# Antibody substitutions against an S1 motif domain-containing protein

The target is an S1 motif domain-containing protein from Streptosporangiaceae.

Target sequence: MSTPTETAPTIGRIVHYKLSGHDVSMINLESMQSFGGQSVIRSPAKLGDVLPAIITRTYEGSGSAVNLQVFLDGNHSYWATSRSQGTDHGQWSWPTRA

Starting antibody Fv, with heavy (HC) and light (LC) chains each numbered sequentially: VH: DVQLQESGPSLVKPSQTLSLTCSVTGDSITDGLRSWIRKFPGNRLEYMGYVDYEEEKDYNPSLKSRISITRDTSKNQYYLDLNSVTTEDTATYYCANGGFVYWGQGTLVTVSA VL: DIVLTQSPATLSVTPGNSVSLSCRASQSLNKKLHWYQQKSHESPRLLIKFASKSMSGIPSRFSGSGSGTDFTLSINSVETEDFGMYFCQQVQDEDTTFGGGTKLEIK

This is the structural model for those sequences.
Amino acid sequence: MSTPTETAPTIGRIVHYKLSGHDVSMINLESMQSFGGQSVIRSPAKLGDVLPAIITRTYEGSGSAVNLQVFLDGNHSYWATSRSQGTDHGQWSWPTRA
Amino acid sequence: DVQLQESGPSLVKPSQTLSLTCSVTGDSITDGLRSWIRKFPGNRLEYMGYVDYEEEKDYNPSLKSRISITRDTSKNQYYLDLNSVTTEDTATYYCANGGFVYWGQGTLVTVSA
Amino acid sequence: DIVLTQSPATLSVTPGNSVSLSCRASQSLNKKLHWYQQKSHESPRLLIKFASKSMSGIPSRFSGSGSGTDFTLSINSVETEDFGMYFCQQVQDEDTTFGGGTKLEIK
Repeated sequence: MSTPTETAPTIGRIVHYKLSGHDVSMINLESMQSFGGQSVIRSPAKLGDVLPAIITRTYEGSGSAVNLQVFLDGNHSYWATSRSQGTDHGQWSWPTRA
Repeated sequence: DVQLQESGPSLVKPSQTLSLTCSVTGDSITDGLRSWIRKFPGNRLEYMGYVDYEEEKDYNPSLKSRISITRDTSKNQYYLDLNSVTTEDTATYYCANGGFVYWGQGTLVTVSA
Repeated sequence: DIVLTQSPATLSVTPGNSVSLSCRASQSLNKKLHWYQQKSHESPRLLIKFASKSMSGIPSRFSGSGSGTDFTLSINSVETEDFGMYFCQQVQDEDTTFGGGTKLEIK
């Protein structure tokens, strides 16, 4: 049953996504670089960062679950799968209008 | 430089609570996720769960009814409590960071009457 | 529940020869798969992150390939220090899972 204010998610829609702790760990691990034989972390993601994302897949019977391509600030994106709608960590939400 | 070390009892009786401590040096536990993983006899690895720097937690669904992962930032330690253990909980227990880059040395816990 | 199936369970090799270890996922992971080495009496060591990216300090004879559901860890010219267990791990789900492992042993 949908909420009274929500449009069903569809592929190609732009949303906001709040990073979970797992997402942060994976993004920062992917960003880790070797320099002079030592690992260097560049521009680490932080828990609770809210980033733009595009819906790349929806799931029937899973309510608000979608896959997202999350756009990091810089040259990277992050693929987040099976994420439900909401405002908590690891959830997506419709952007507020400006 | 970054080091994690597990500590706690090596023998626990069935139905008791298994309690372990991970001590972290060279890094603040407020800088990422802190995880527990275990390896059973026969080399099967199982992710148990994490606690993060804002006290959010994720537990393996198979354990969620009896597991607790907590932290104490003043001691730079985090903890595993596994309730109501059986002999099937005999394993080597590891603590690790969220990226699974840094692991403790592991501690064998035997559950035996 | 993402199941990872590693094959073979045991791989016997003469040092100097090359091997490939397989990990197959029950659903697409894209590149969200890691490879670990665990030698006797040691903790797991992350070798390859995100299917194909080597960690710092890992010998160049180790490489990873694959995407989606089929992944391979290749070891060119195996050395005696390489014997041990190898595990894959999916990190698509927050409830990450590991494969059953491949034991690499001397032939």

All structures and effects described here come from computational prediction, and none has been measured.

## The loops around target G21 to M32

The first mutant pairs HC Y50→W in CDR-H2 with LC L29→V in CDR-L1, and is expected to be a weaker binder than the starting design. HC Y50 only grazes target G21 and H22, as LC L29 does target W79, and neither replacement keeps a steady contact. LC K32 also stops packing against target W79. That loss may matter, but it cannot be assigned to either substitution. The starting sequence remains the working design.

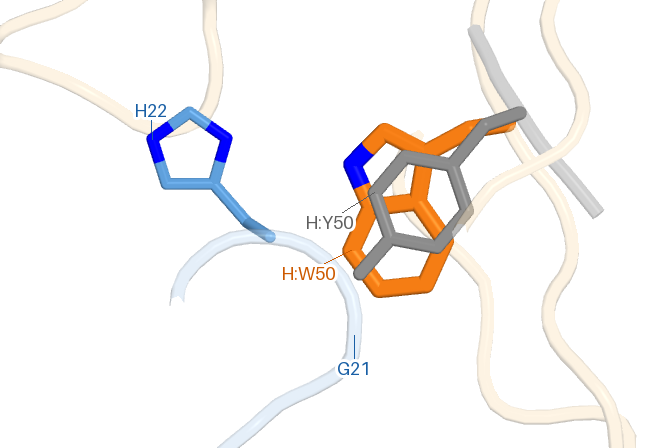
HC Y50→W near target G21 and H22, with the old side chain gray, the new one orange and target residues blue. Throughout, dashed lines are the polar contacts of just the one model drawn; the description keeps to bonds found in a majority of the models.

LC M55→Y, in CDR-L2, is expected to leave affinity about the same. Methionine brushes target L29 and M32, while tyrosine brushes only M32. Neither seems to contribute much from this peripheral position, and methionine stays.

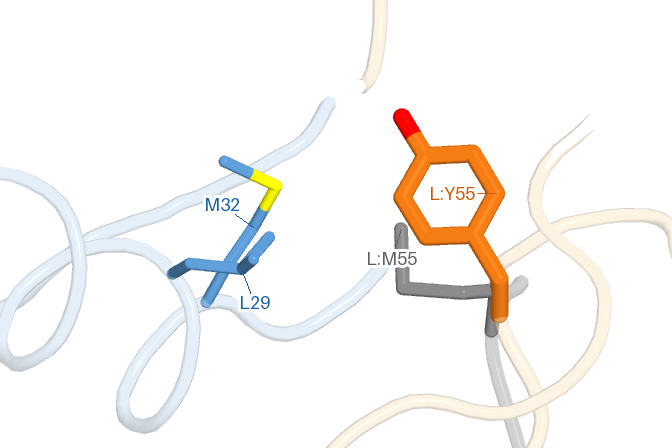
LC M55→Y beside target L29 and M32.

In CDR-H3, HC G99→V is expected to reduce affinity. Glycine lies lightly against target S25, M26 and L29, whereas valine packs against S25, N28 and L29. Meanwhile LC K32 trades its packing on target W79 for M26. The branched side chain may shift the fit at a cost elsewhere, so added contact need not be a gain.

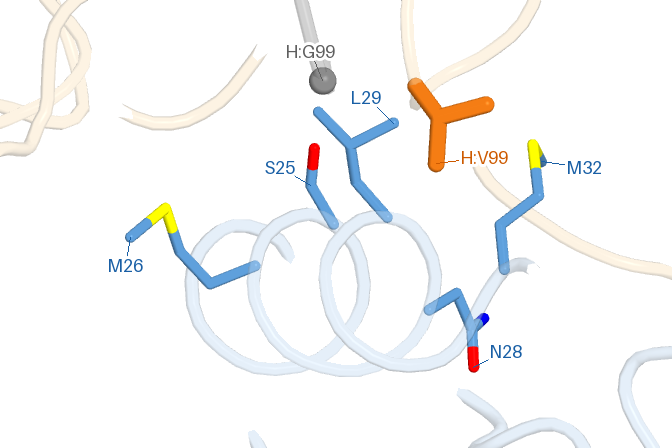
HC G99→V with target S25, M26, N28, L29 and M32.

Next door, HC G98→V is also expected to give a weaker binder. Glycine makes only faint contact with target S25 and M26, and the mutant cannot be placed on the target with confidence. Valine may lack room or disfavor the loop's shape, though there are no reliable new contacts to test either idea.

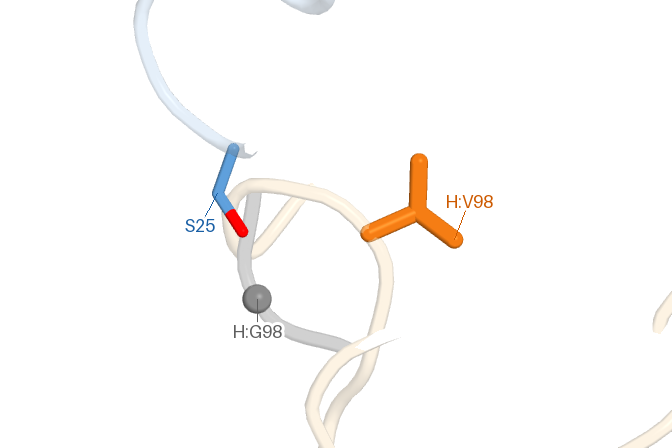
HC G98→V near target S25, with the mutant laid onto the working design's pose.

Combining HC L33→W in CDR-H1 with LC S56→A in CDR-L2 is expected to lower affinity. Leucine packs against target G21; tryptophan extends this to H22 and S25 and hydrogen-bonds to S25. Alanine, lacking a hydroxyl, gives up serine's hydrogen bonds to target S34 and the G37 backbone. Either the added bulk or the lost bonds could be responsible, and neither substitution is kept.

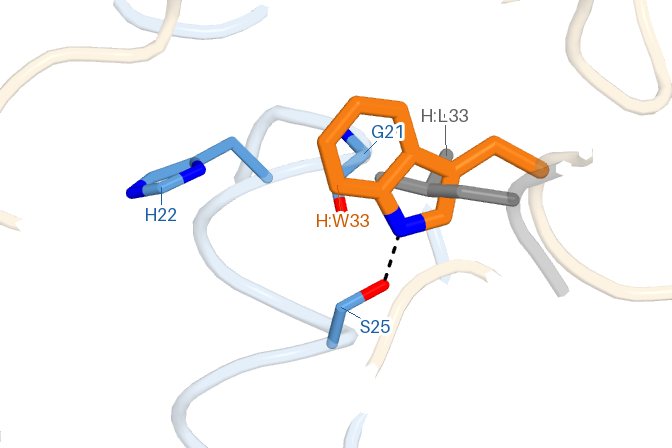
HC L33→W facing target G21, H22 and S25.

With LC E94→T in CDR-L3, no real change in affinity is expected. Threonine keeps the packing against target H22 but loses glutamate's hydrogen bond to target S20, while HC E56 gains one to the target G21 backbone. The S20 bond thus looks dispensable or replaceable. The working design retains glutamate.

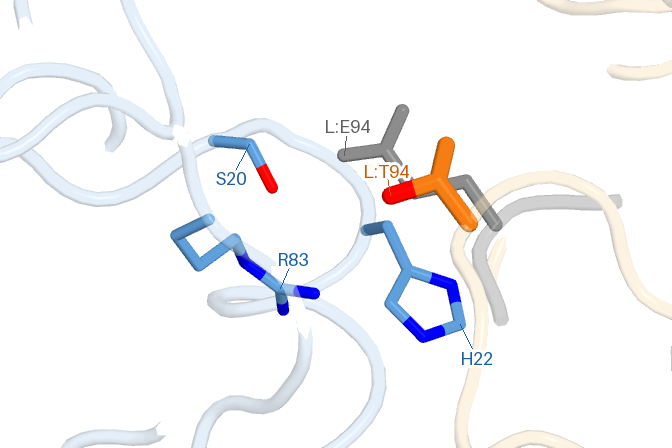
LC E94→T with target S20, H22 and R83.

## CDR-L2 on the target helix

The LC F50→Y mutant is expected to be a weaker binder. Phenylalanine packs against target M26, L29 and E30, a helical surface rich in nonpolar side-chain atoms. Tyrosine exchanges that packing for a hydrogen bond to the M26 backbone, and HC Y53 loses its bond to the target L47 backbone. Accommodating the hydroxyl probably displaces a well-seated ring.

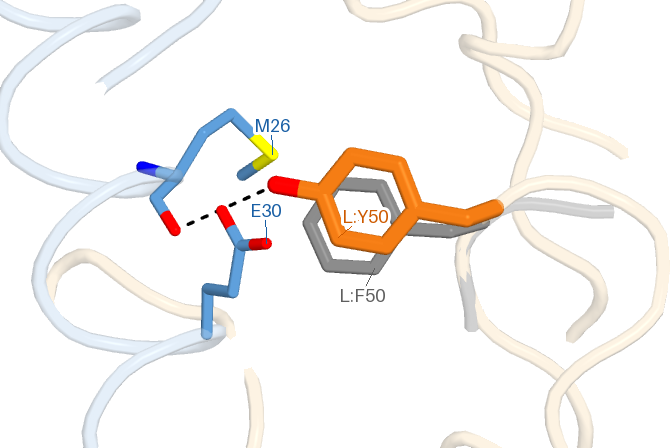
LC F50→Y with target M26 and E30, the old binder laid onto the new pose.

At the same position, LC F50→L is expected to reduce affinity greatly. No dependable pose emerges, so leucine's contacts are unknown. Leucine is hydrophobic but smaller and not flat, which suggests that this patch needs more than nonpolar character. Both substitutions point to the plain aromatic ring of phenylalanine, which stays.

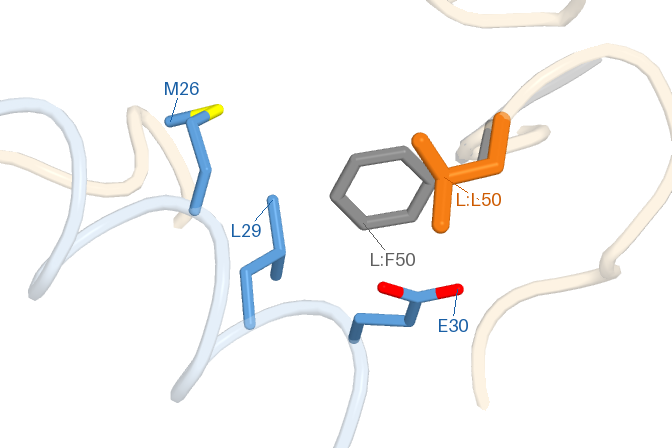
LC F50→L near target M26, L29 and E30, with the mutant laid onto the working design's pose.

## Around target L47, W79 and G21

HC Y53→D in CDR-H2, together with LC L33→V in CDR-L1, is expected to bind about as well as the working design. Tyrosine packs against target L47 and hydrogen-bonds to its backbone, while aspartate hardly reaches it. LC position 33 has no steady target contact with either side chain. The tyrosine seems less important than its contacts imply, but the pair is not carried forward.

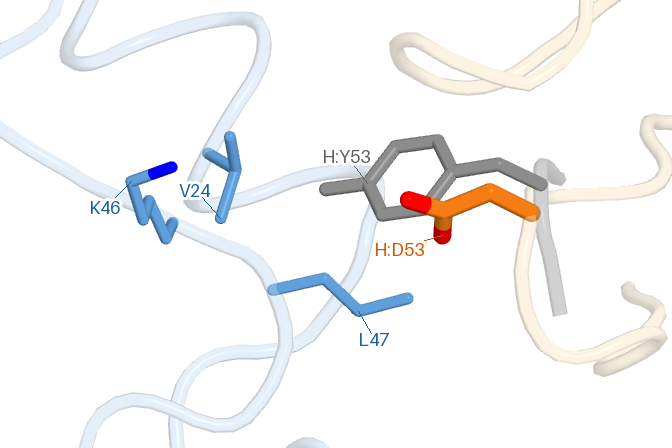
HC Y53→D with target V24, K46 and L47.

A mutant carrying HC G99→N in CDR-H3 and LC K32→Y in CDR-L1 is expected to be a stronger binder. Asparagine turns glycine's light contact into packing against target S25 and L29. Tyrosine preserves lysine's packing on target W79 and its hydrogen bond to that residue's backbone, adds packing against target Y78, and removes a positive charge close to target R83. Elsewhere, HC F100 now packs against target M26, LC K31 forms a salt bridge with target E30, and LC Q92 hydrogen-bonds to target T81.

An aromatic partner for aromatic neighbors, with less charge repulsion, is a plausible explanation. Asparagine may also fit where valine did not, because it is polar and branches farther from the backbone. Their separate shares are unknown, and both enter the working design.

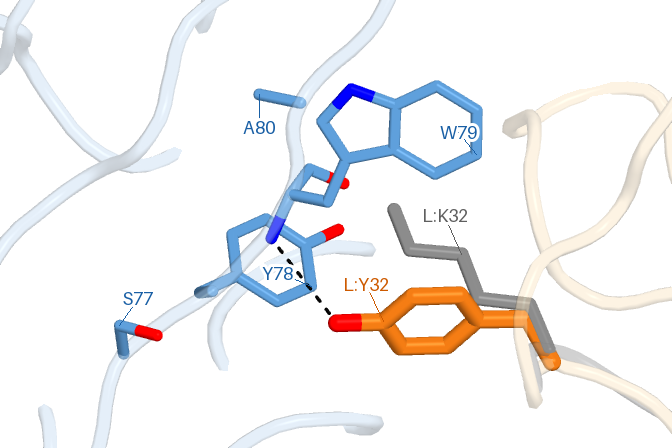
LC K32→Y with target S77, Y78, W79 and A80.

On this new background, HC L33→Y is expected to reduce affinity. Like tryptophan earlier, tyrosine reaches beyond target G21 to pack against H22 and S25, this time hydrogen-bonding to H22. The contacts alone do not explain the decline, although a large ring may crowd this end of the helix. Leucine stays.

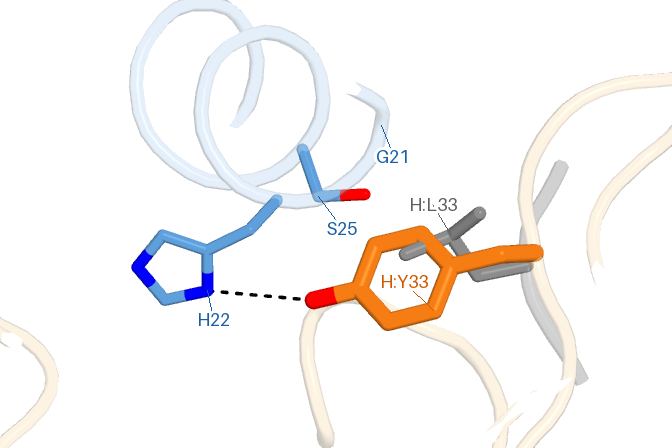
HC L33→Y facing target G21, H22 and S25.

Weaker binding is likewise expected from HC L33→V with HC F100→E. Valine still packs against target G21, but glutamate in CDR-H3 loses phenylalanine's contact with target M26. HC Y50, D52 and E54 gain contacts with target G21, L47 and H89, respectively, without making up the difference. Replacing a nonpolar partner of methionine with a charge is the likelier cause, though valine's part is not isolated.

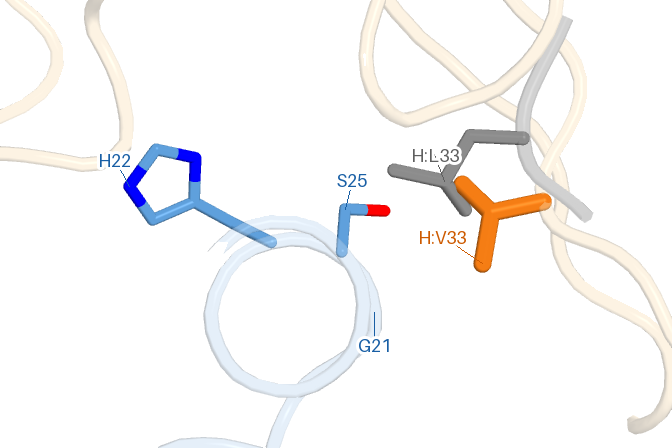
HC L33→V facing target G21, H22 and S25.

HC Y53→T is expected to enhance affinity. In the working design tyrosine packs against target L47, whereas threonine only skims it. HC E54 also loses its packing on L47, and HC E56 gains a hydrogen bond to the target G21 backbone. A smaller residue may let CDR-H2 settle differently, consistent with aspartate being tolerated earlier. However, the same bond appeared with LC E94→T without benefit, so it is at most a partial explanation. Threonine joins the working design.

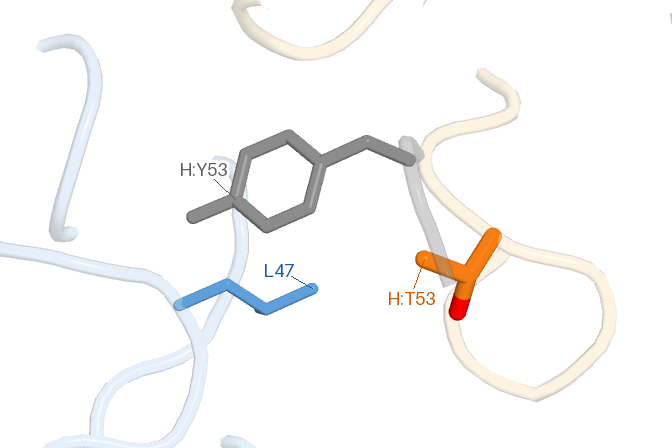
HC Y53→T beside target L47, the old binder laid onto the new pose.

## CDR-L3 at target H22 and M26

Together, LC K31→H in CDR-L1 and LC V91→G in CDR-L3 are expected to make a weaker binder. Histidine, mostly uncharged at neutral pH, loses lysine's salt bridge to target E30. Glycine keeps the backbone hydrogen bond to target H22 but has no side chain to pack against M26. HC F100, LC Y32 and LC Q92 also lose packing on target M26, W79 and T81, respectively, although HC E56 gains a bond to target H89. Either substitution could loosen the interface, and both are dropped.

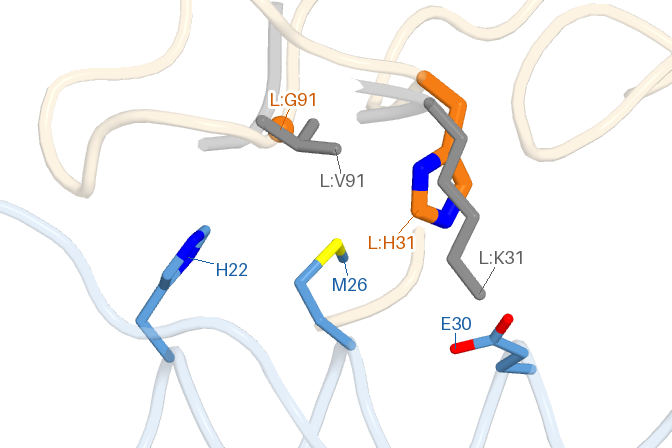
LC V91→G and LC K31→H with target H22, M26 and E30.

The CDR-L3 pair LC V91→S and LC D93→T is expected to reduce affinity. Serine retains valine's contacts with target H22 and M26, and position 93 only grazes H22 before and after. The differences lie elsewhere: LC Y32 replaces HC F100 against target M26, and the hydrogen bonds from LC Y32 and HC E56 to the target backbone disappear. New bonds from HC E56 to target H89 and LC S56 to target S34 apparently do not compensate. Valine's nonpolar bulk may help organize this region, though neither mutant tests it alone.

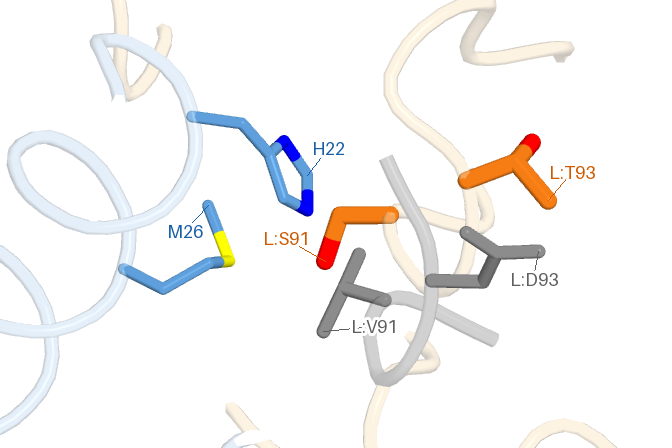
LC V91→S and LC D93→T with target H22 and M26.

## What this target wants from a binder

The best design carries HC Y53→T, HC G99→N and LC K32→Y. It is expected to be a much stronger binder than the starting design, with moderate confidence in its modelled interface.

Its sequence: VH: DVQLQESGPSLVKPSQTLSLTCSVTGDSITDGLRSWIRKFPGNRLEYMGYVDTEEEKDYNPSLKSRISITRDTSKNQYYLDLNSVTTEDTATYYCANGNFVYWGQGTLVTVSA VL: DIVLTQSPATLSVTPGNSVSLSCRASQSLNKYLHWYQQKSHESPRLLIKFASKSMSGIPSRFSGSGSGTDFTLSINSVETEDFGMYFCQQVQDEDTTFGGGTKLEIK

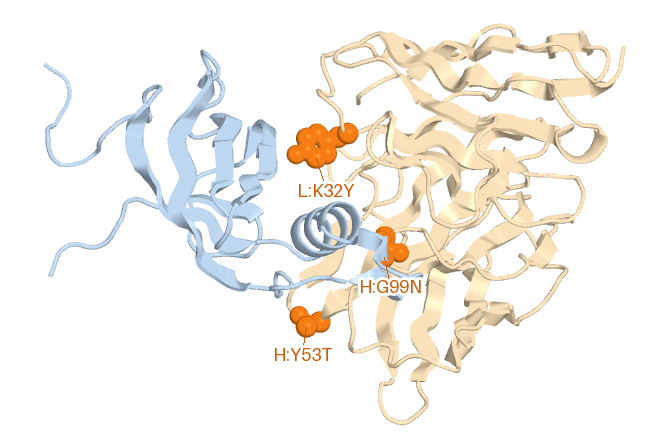
The final complex, with the target pale blue, the binder pale orange and side chains that differ from the start shown as orange spheres.

The predictions favor nonpolar packing around target M26 and L29. Phenylalanine at LC 50 has the clearest support, with HC F100 and LC V91 supported by paired substitutions. LC H34 and K49 also pack against target L29, while the positive charges of LC K31 and K53 complement target E30.

At target Y78 and W79, the predictions favor an uncharged aromatic at LC 32, introduced alongside asparagine at HC 99 and flanked by polar LC N30 and Q92. On the heavy chain they favor leucine at 33 against target G21, glycine at 98, and a small threonine at 53, with HC D52 and E56 covering target L47.

They argue against valine at HC 98 or 99, large rings at HC 33 and tyrosine or leucine at LC 50. Less certainly, they disfavor a charge at HC 100 or a smaller residue at LC 91. Extra contacts at one position are worth pursuing only when the rest of the interface still fits.